Designing a nanobody against a type 11 methyltransferase

The surface this nanobody covers on its target, methyltransferase type 11, is a stretch of beta strands bordered by loops and helical residues. It offers hydrophobic side chains interspersed with arginines and glutamates. All structures and outcomes here come from computer prediction, and none has been tested in the laboratory.

Target sequence: MKILDLGCGNKKYKSKDNVVVGVDNVKLKNVDIAHDLNKFPYPFKKNEFDLIYTSHALEHLDNLDDVFQELIRITKPGGRILIRVPHFSCGVSYRDPTHKRLFSYFTFDYFTDECFYTKSKFKIIIRRLNFTRQNFTFLNYIFNPIINLSPLLYERFFCWILPCAEVIAELEVRK

Starting nanobody: QVQLQESGGGLVQAGGSLRLSCAASGNTSGIYIMGWYRQAPGKEREFVAAILRSGYTFYADSVKGRFTISRDNAKNTVYLQMNSLKPEDTAVYYCASDVGEYWGQGTQVTVSS

Computed backbone of the complex, before any changes:
Amino acid sequence: MKILDLGCGNKKYKSKDNVVVGVDNVKLKNVDIAHDLNKFPYPFKKNEFDLIYTSHALEHLDNLDDVFQELIRITKPGGRILIRVPHFSCGVSYRDPTHKRLFSYFTFDYFTDECFYTKSKFKIIIRRLNFTRQNFTFLNYIFNPIINLSPLLYERFFCWILPCAEVIAELEVRK
Amino acid sequence: QVQLQESGGGLVQAGGSLRLSCAASGNTSGIYIMGWYRQAPGKEREFVAAILRSGYTFYADSVKGRFTISRDNAKNTVYLQMNSLKPEDTAVYYCASDVGEYWGQGTQVTVSS
Repeated sequence: MKILDLGCGNKKYKSKDNVVVGVDNVKLKNVDIAHDLNKFPYPFKKNEFDLIYTSHALEHLDNLDDVFQELIRITKPGGRILIRVPHFSCGVSYRDPTHKRLFSYFTFDYFTDECFYTKSKFKIIIRRLNFTRQNFTFLNYIFNPIINLSPLLYERFFCWILPCAEVIAELEVRK
Repeated sequence: QVQLQESGGGLVQAGGSLRLSCAASGNTSGIYIMGWYRQAPGKEREFVAAILRSGYTFYADSVKGRFTISRDNAKNTVYLQMNSLKPEDTAVYYCASDVGEYWGQGTQVTVSS
């Protein structure tokens, strides 16, 4: 059983039993493998991982469908990909000049069987908006239920006066 | 900030059982992975088990079939039921979130022969 931390950075503690593998573009303290995440294939075998965790990394990558194709290759059938990305209403989506795309609650619908022009197809197990990551976190208990009640109405009418920090998705690999 | 507090460790005879608990507090709404790691004296910390918010579970091969991880999302608490304990399971058990972003202080589990 193996877990990949894709875009792991330098702040995560690594288990040294080779069960949790960290990969990032730059060799940092807790990075096991330095690899340019825009270069394929990744240095992993087909069906190597039970779980891929990626937090605030996908927004920096060139082609999301190509990345997802590679994640499908290295993840076991029925394996899980847990994703955290900035929501398009969050200020960091505009502030960080290294971001290459914006994410909506509905972005992952384009990587399901309902979309005909992407190659990567997943089953969405969980999808949620998270109001804040760092400041005033008690507000999550108030606003997370509200904004997740109807993400469509929230994104259409309210997100610019009540922005949220991130989209969180758990995807199942079907192959 | 997330704070993790383990409980339930102790001394048990081989073949016995223990149940560990890990209560999360602080910004718990952003936690989607919770898990257990352990470190025996003189050894590196190793993965034991993890559970996603969806209830999907992962186990190290050394504990599969003997240990069961579960979670109560309403209480932000994760449990590790450890059955058929062996002396080799002796270690400090650590709760962790989001693949090691936050760690508890650990709880000692000692399995005597």

Residues are numbered sequentially along each chain, not by an antibody scheme. Mutations and numbered positions always belong to the binder. Each trial is made on the running best, initially the starting nanobody, and compared with it.

What happens with G to H at position 30, a CDR1 glycine whose backbone hydrogen-bonds to target R84? The mutation is predicted to be neutral. Histidine keeps the backbone bond and rests against R84, while binder N27 loses its hydrogen bond to target N140. Gain and loss may cancel, and the running best stands.

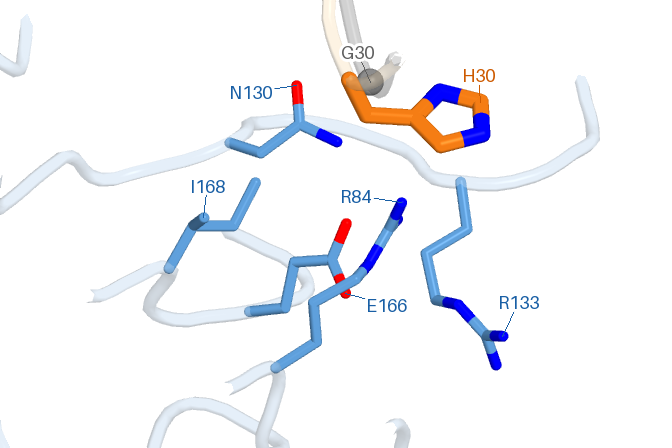
G to H at position 30 near target R84 and N130, with the old side chain in gray, the new one in orange and target residues in blue. The close-ups each come from a single predicted structure, whose polar contacts are dashed; some don't hold up in repeat predictions, and the text doesn't count them.

How does the design respond to L to R at position 52, where the CDR2 leucine lies against target L51 and R80? Predicted affinity decreases sharply, and the mutation is dropped. The variant has no reliable docked arrangement, so its contacts are unknown. Plausibly, arginine removes a snug hydrophobic contact and puts a positive charge beside R80.

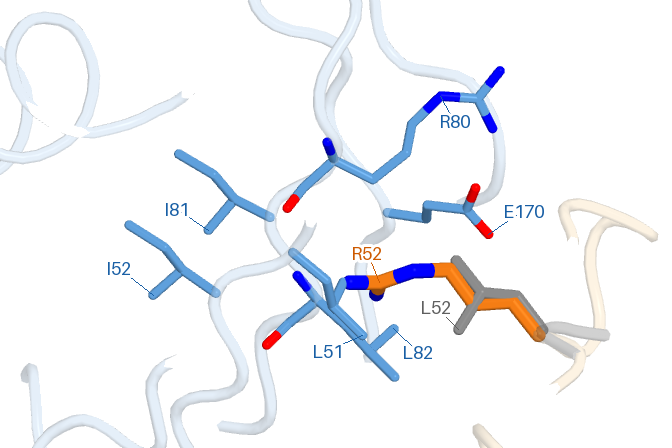
L to R at position 52, overlaid on the earlier pose, with target L51, R80 and L82.

What about G to E at position 30, again replacing the glycine bonded to target R84? Predicted affinity is essentially unchanged, so glycine stays. The backbone bond survives, but glutamate forms no salt bridge with R84. Opposite charges evidently can be neighbors without pairing.

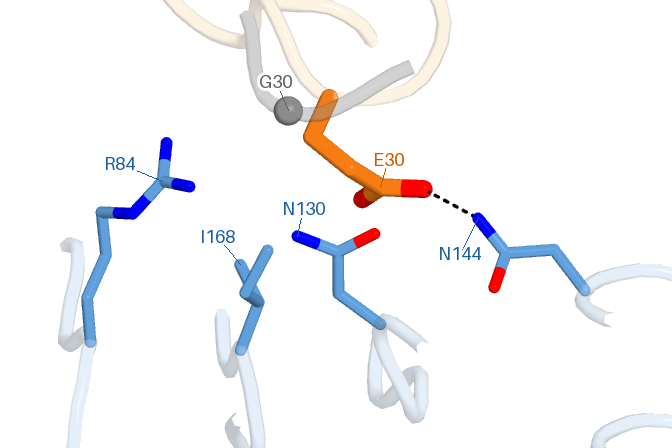
G to E at position 30, with target R84, N130 and I168.

Does Y to W at position 56 matter, given that this CDR2 tyrosine leans on target R80? It is predicted to be neutral and is not kept. Tryptophan still covers R80 and also reaches target G79, but the extra surface seems to add little.

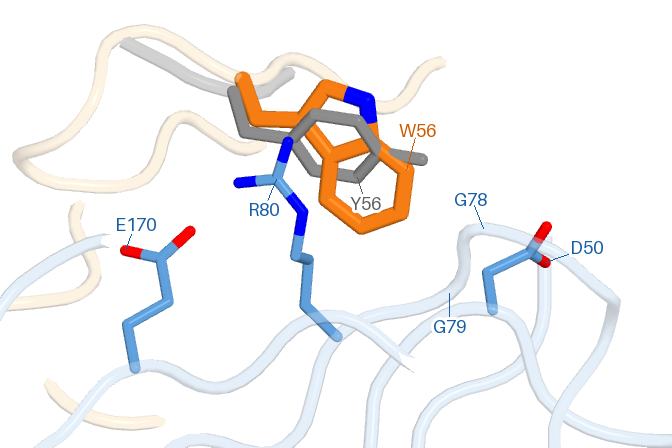
Y to W at position 56, with target G78, G79 and R80.

And Y to K at position 56, replacing that same ring on target R80? Again, little change in affinity is expected, and tyrosine remains. Lysine makes no lasting target contact, and the nanobody docks differently. The tie therefore says little about how lysine would suit the original site.

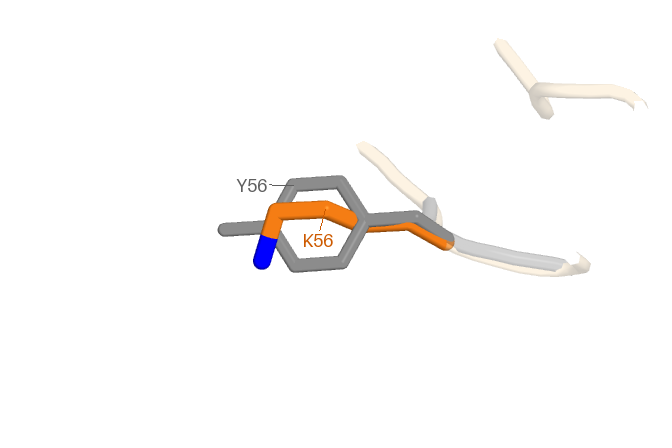
Y to K at position 56, with the old binder overlaid on the new pose and no target residue near enough to draw.

What follows from S to E at position 54, a CDR2 serine that touches target I126 and hydrogen-bonds to target E170? The mutation is predicted to be neutral and is set aside. The nanobody again adopts another pose, with the glutamate just grazing target I161. Repulsion from E170 may disfavor the original arrangement.

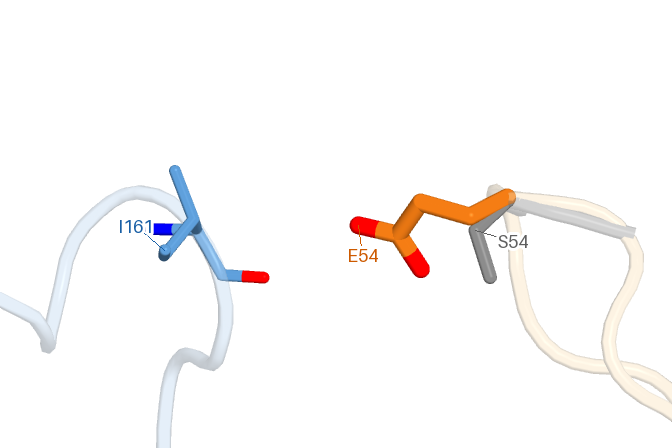
S to E at position 54, with the old binder overlaid on the new pose and target I161 drawn.

What if L to E at position 52 accompanies S to Y at position 54, altering the leucine on target L51 and R80 and the serine bonded to target E170? The pair is predicted to diminish binding and is discarded. No trustworthy pose emerges. A charge at a hydrophobic contact or a ring in a small space could be responsible, and the trial cannot separate them.

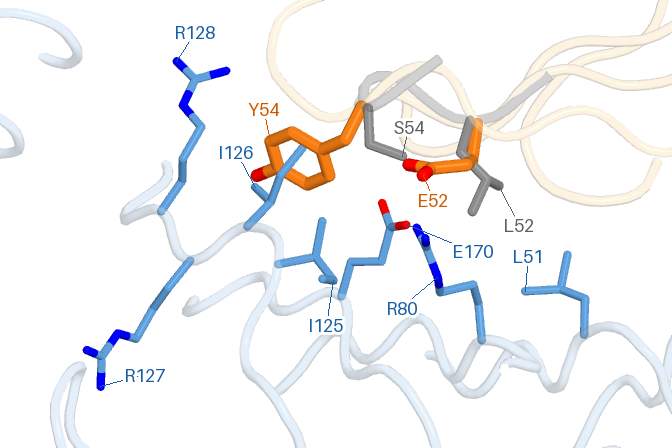
L to E at position 52 and S to Y at position 54, overlaid on the earlier pose, with target L51, R80, I126 and E170.

How do Y to W at position 32 and L to Y at position 52 fare together? The CDR1 tyrosine contacts target L82, R128 and I168, hydrogen-bonding to R128, while the leucine meets target L51 and R80. The combination is expected to reduce affinity greatly, leaving the running best in place. The complex cannot be modelled with confidence. Both side chains grow, so crowding at either is a reasonable guess.

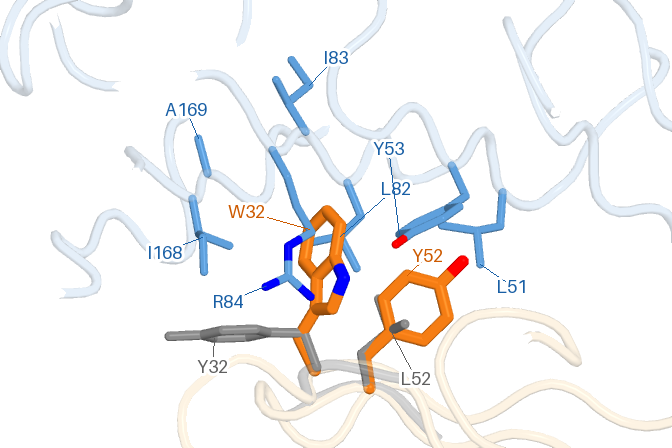
Y to W at position 32 and L to Y at position 52, overlaid on the earlier pose, with target L51, L82, R84 and I168.

What is the effect of D to N at position 98, where the CDR3 aspartate forms a salt bridge with target R84? Predicted affinity increases markedly, and this becomes the running best. Asparagine only brushes target Y53 and R84, and binder G30 loses its backbone bond to R84. These contacts do not explain the gain. One possibility is that burying the aspartate costs more in lost hydration than its salt bridge repays.

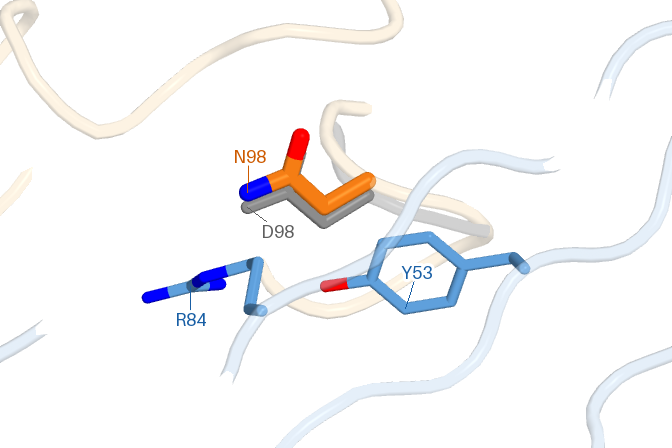
D to N at position 98, with target Y53 and R84.

What comes of N to T at position 27 with Y to H at position 56? The CDR1 asparagine hydrogen-bonds to the backbone of target R133 and touches target T137, and the tyrosine rests on target R80. Together they are predicted to be deleterious, and neither is kept. Histidine hydrogen-bonds to R80, and binder Y32 gains a bond to target E166, but threonine retains only the T137 contact. The missing backbone bond is a plausible cause, though it is not isolated here.

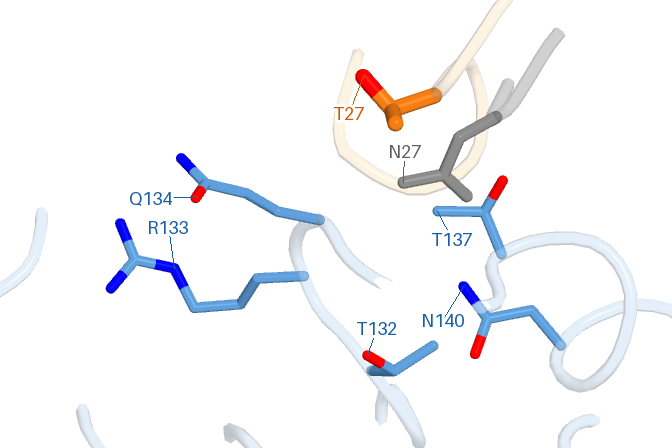
N to T at position 27, with target R133, T137 and N140.

How does R to W at position 53 turn out, when the CDR2 arginine makes only glancing contact with target I126? It is predicted to boost binding and joins N98 in the running best. Tryptophan lies against target R128, although binder Y32 leaves target L82. An aromatic face suits an arginine neighbor, and the exchange also removes a positive charge that sits near R128 in the starting design.

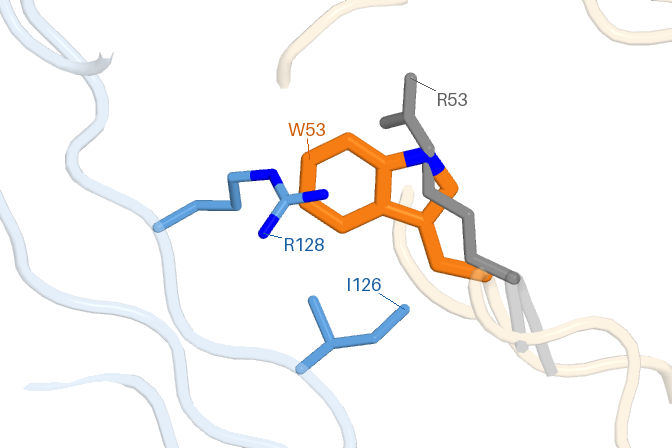
R to W at position 53, with target I126 and R128.

What does N to D at position 27 do? Here the asparagine touches target T137 and hydrogen-bonds to target N140 and the backbone of target R133. Predicted affinity decreases, so asparagine stays. Aspartate keeps the T137 contact but loses both bonds. Its shape is similar, yet it lacks the amide hydrogen donor, which may be what this site needs and would also fit the threonine result.

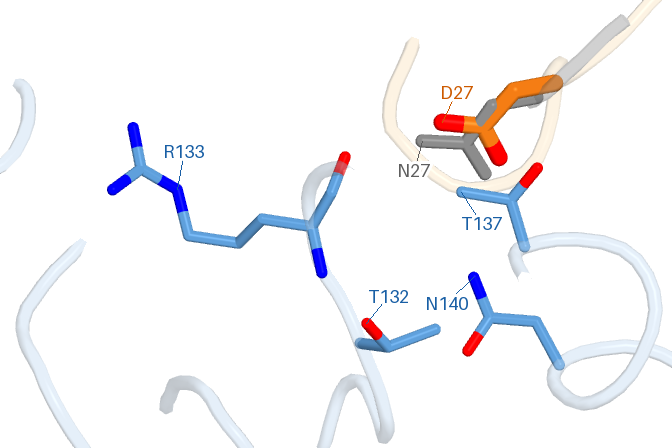
N to D at position 27, with target R133, T137 and N140.

And S to R at position 29, where the CDR1 serine touches and hydrogen-bonds to target N140? This is expected to reduce affinity and is not adopted. Arginine lies along target N140 and Y141 without the hydrogen bond. A short, well-placed hydroxyl appears to be worth more than added contact from a flexible chain.

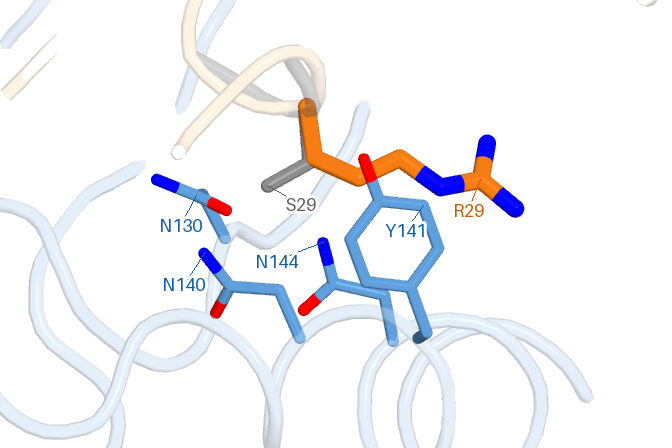
S to R at position 29, with target N140, Y141 and N144.

What results from L to Y at position 52 with S to V at position 54? The leucine now contacts target L51, R80 and E170, and the serine touches target I126 and bonds to E170. The pair is predicted to be strongly deleterious and is dropped. No dependable pose is found. Tyrosine may be too bulky, and valine cannot supply the hydroxyl, so either could contribute.

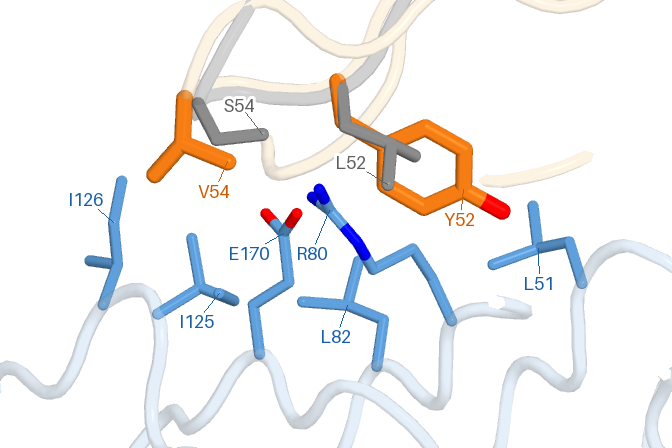
L to Y at position 52 and S to V at position 54, overlaid on the earlier pose, with target L51, R80, I126 and E170.

How about G to S at position 30 with Y to R at position 56, where glycine only skims target R84 and tyrosine rests on target R80? The pair is expected to enhance affinity, and both enter the running best. Serine hydrogen-bonds to target N130. Arginine bonds to the backbone of target G78 and lies against R80 despite their like charges, while binder S54 gains a bond to R80. The new bonds probably outweigh the repulsion, but neither mutation can be credited alone.

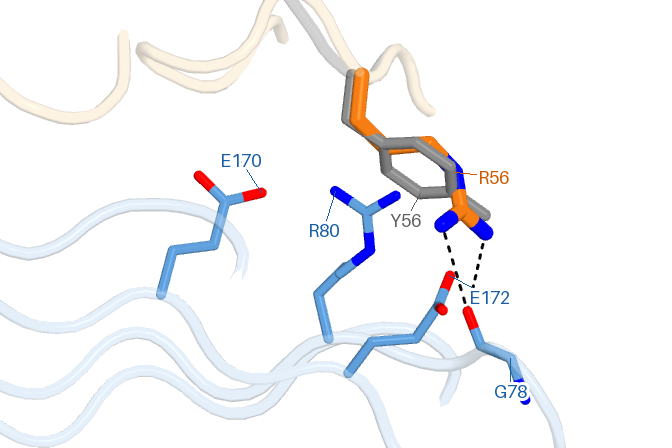
Y to R at position 56, with target G78, R80, E170 and E172.

What happens with L to I at position 52 and R to Q at position 56? The leucine contacts target L51, R80 and E170, and the arginine touches R80 and bonds to target G78. This is predicted to diminish binding, so both originals stay. Isoleucine keeps the same partners, and glutamine bonds to R80 instead of G78. Binder Y32 also loses hydrogen bonds to target N130 and E166. These losses may matter, though their source is unresolved.

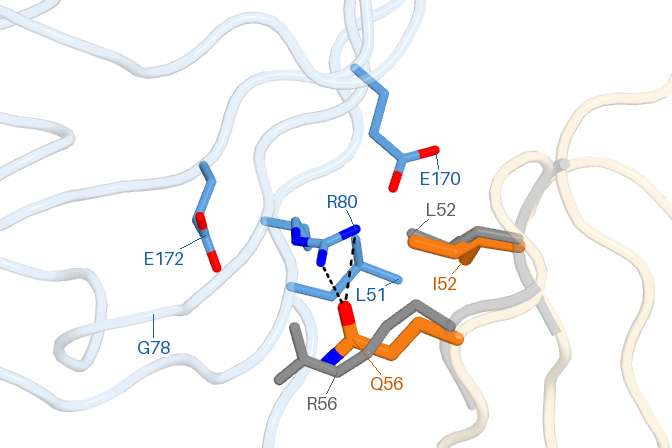
L to I at position 52 and R to Q at position 56, with target L51, G78, R80 and E170.

What of I to M at position 33 with W to Y at position 53? The CDR1 isoleucine sits on target Y53 and L82, and the tryptophan on target I126 and R128. Predicted affinity decreases steeply, and the pair is discarded. Methionine contacts target I3 and L51 instead, and the new tyrosine keeps only I126. Binder S30 and Y32 lose their bonds to target N130, and Y32 also its bond to target E166, suggesting that one or both mutations displace CDR1.

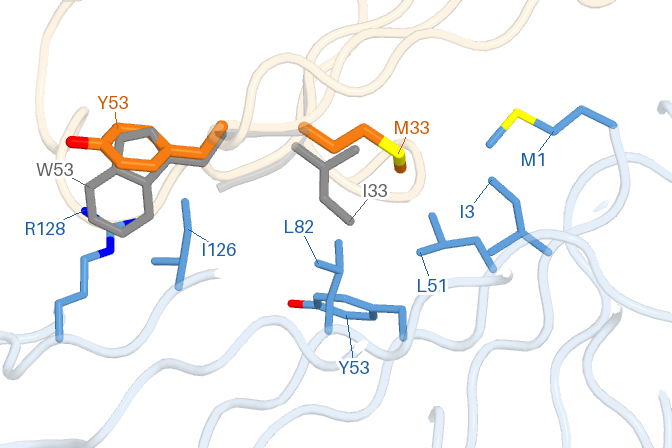
I to M at position 33 and W to Y at position 53, with target I3, L51, Y53, L82, I126 and R128.

How do L to F at position 52 and G to N at position 100 perform? The leucine meets target L51, R80 and E170, while the CDR3 glycine scarcely reaches target K11. The pair is predicted to diminish binding severely and is not kept. The docking is too uncertain to read contacts. Another ring at position 52 may crowd the site, though losing glycine could also strain CDR3.

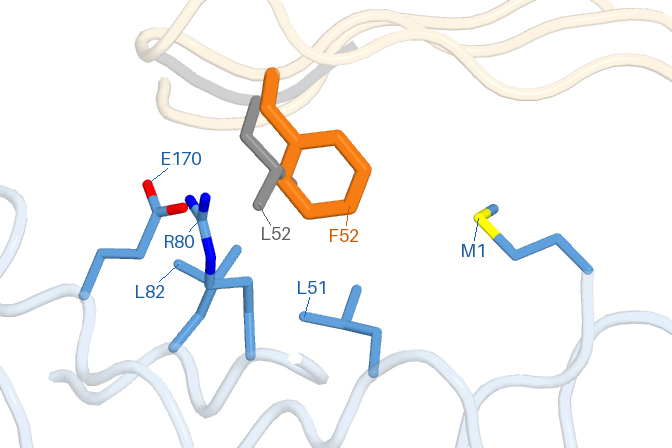
L to F at position 52, overlaid on the earlier pose, with target L51, R80, L82 and E170.

The best design overall carries S30, W53, R56 and N98. Its interface is modelled confidently, and its predicted affinity is far above that of the starting nanobody.

Final nanobody: QVQLQESGGGLVQAGGSLRLSCAASGNTSSIYIMGWYRQAPGKEREFVAAILWSGRTFYADSVKGRFTISRDNAKNTVYLQMNSLKPEDTAVYYCASNVGEYWGQGTQVTVSS

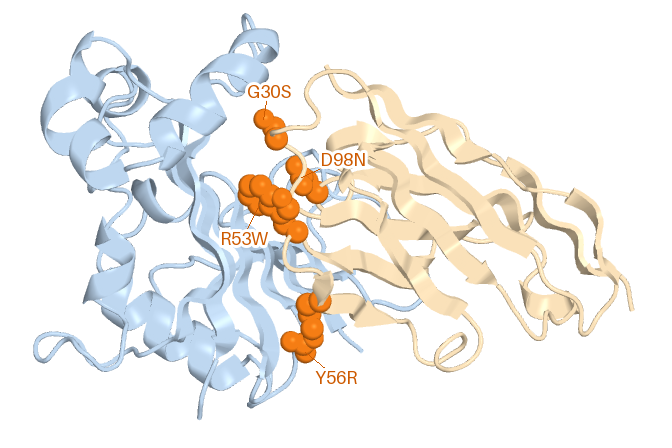
The final complex, with the target in pale blue, the binder in pale orange and side chains that differ from the start as orange spheres.

For this target, the predictions favor leucine at position 52, against target L51 and R80, and a broad aromatic at position 53, over target I126 and R128. Every variant lacking that leucine loses predicted affinity, though only arginine is tested alone. Binder Y32 and I33 cover neighboring strands, while framework F47 and W103 and CDR2 F58 add aromatic contacts that no trial probes.

Around this core, the predictions favor precise hydrogen bonds: an amide at position 27 for target R133 and N140, serine at position 29 for N140, and, as a pair, serine at position 30 for target N130 with arginine at position 56 for target G78. Serine at position 54 bonds to target R80 and E170, although its necessity is unproven. Neutral asparagine is preferred to aspartate at position 98, and binder E101 pairs with target R84 in the final model. The predictions argue against charges or rings at position 52, an acid at position 27, arginine at position 29, and assuming that every salt bridge helps.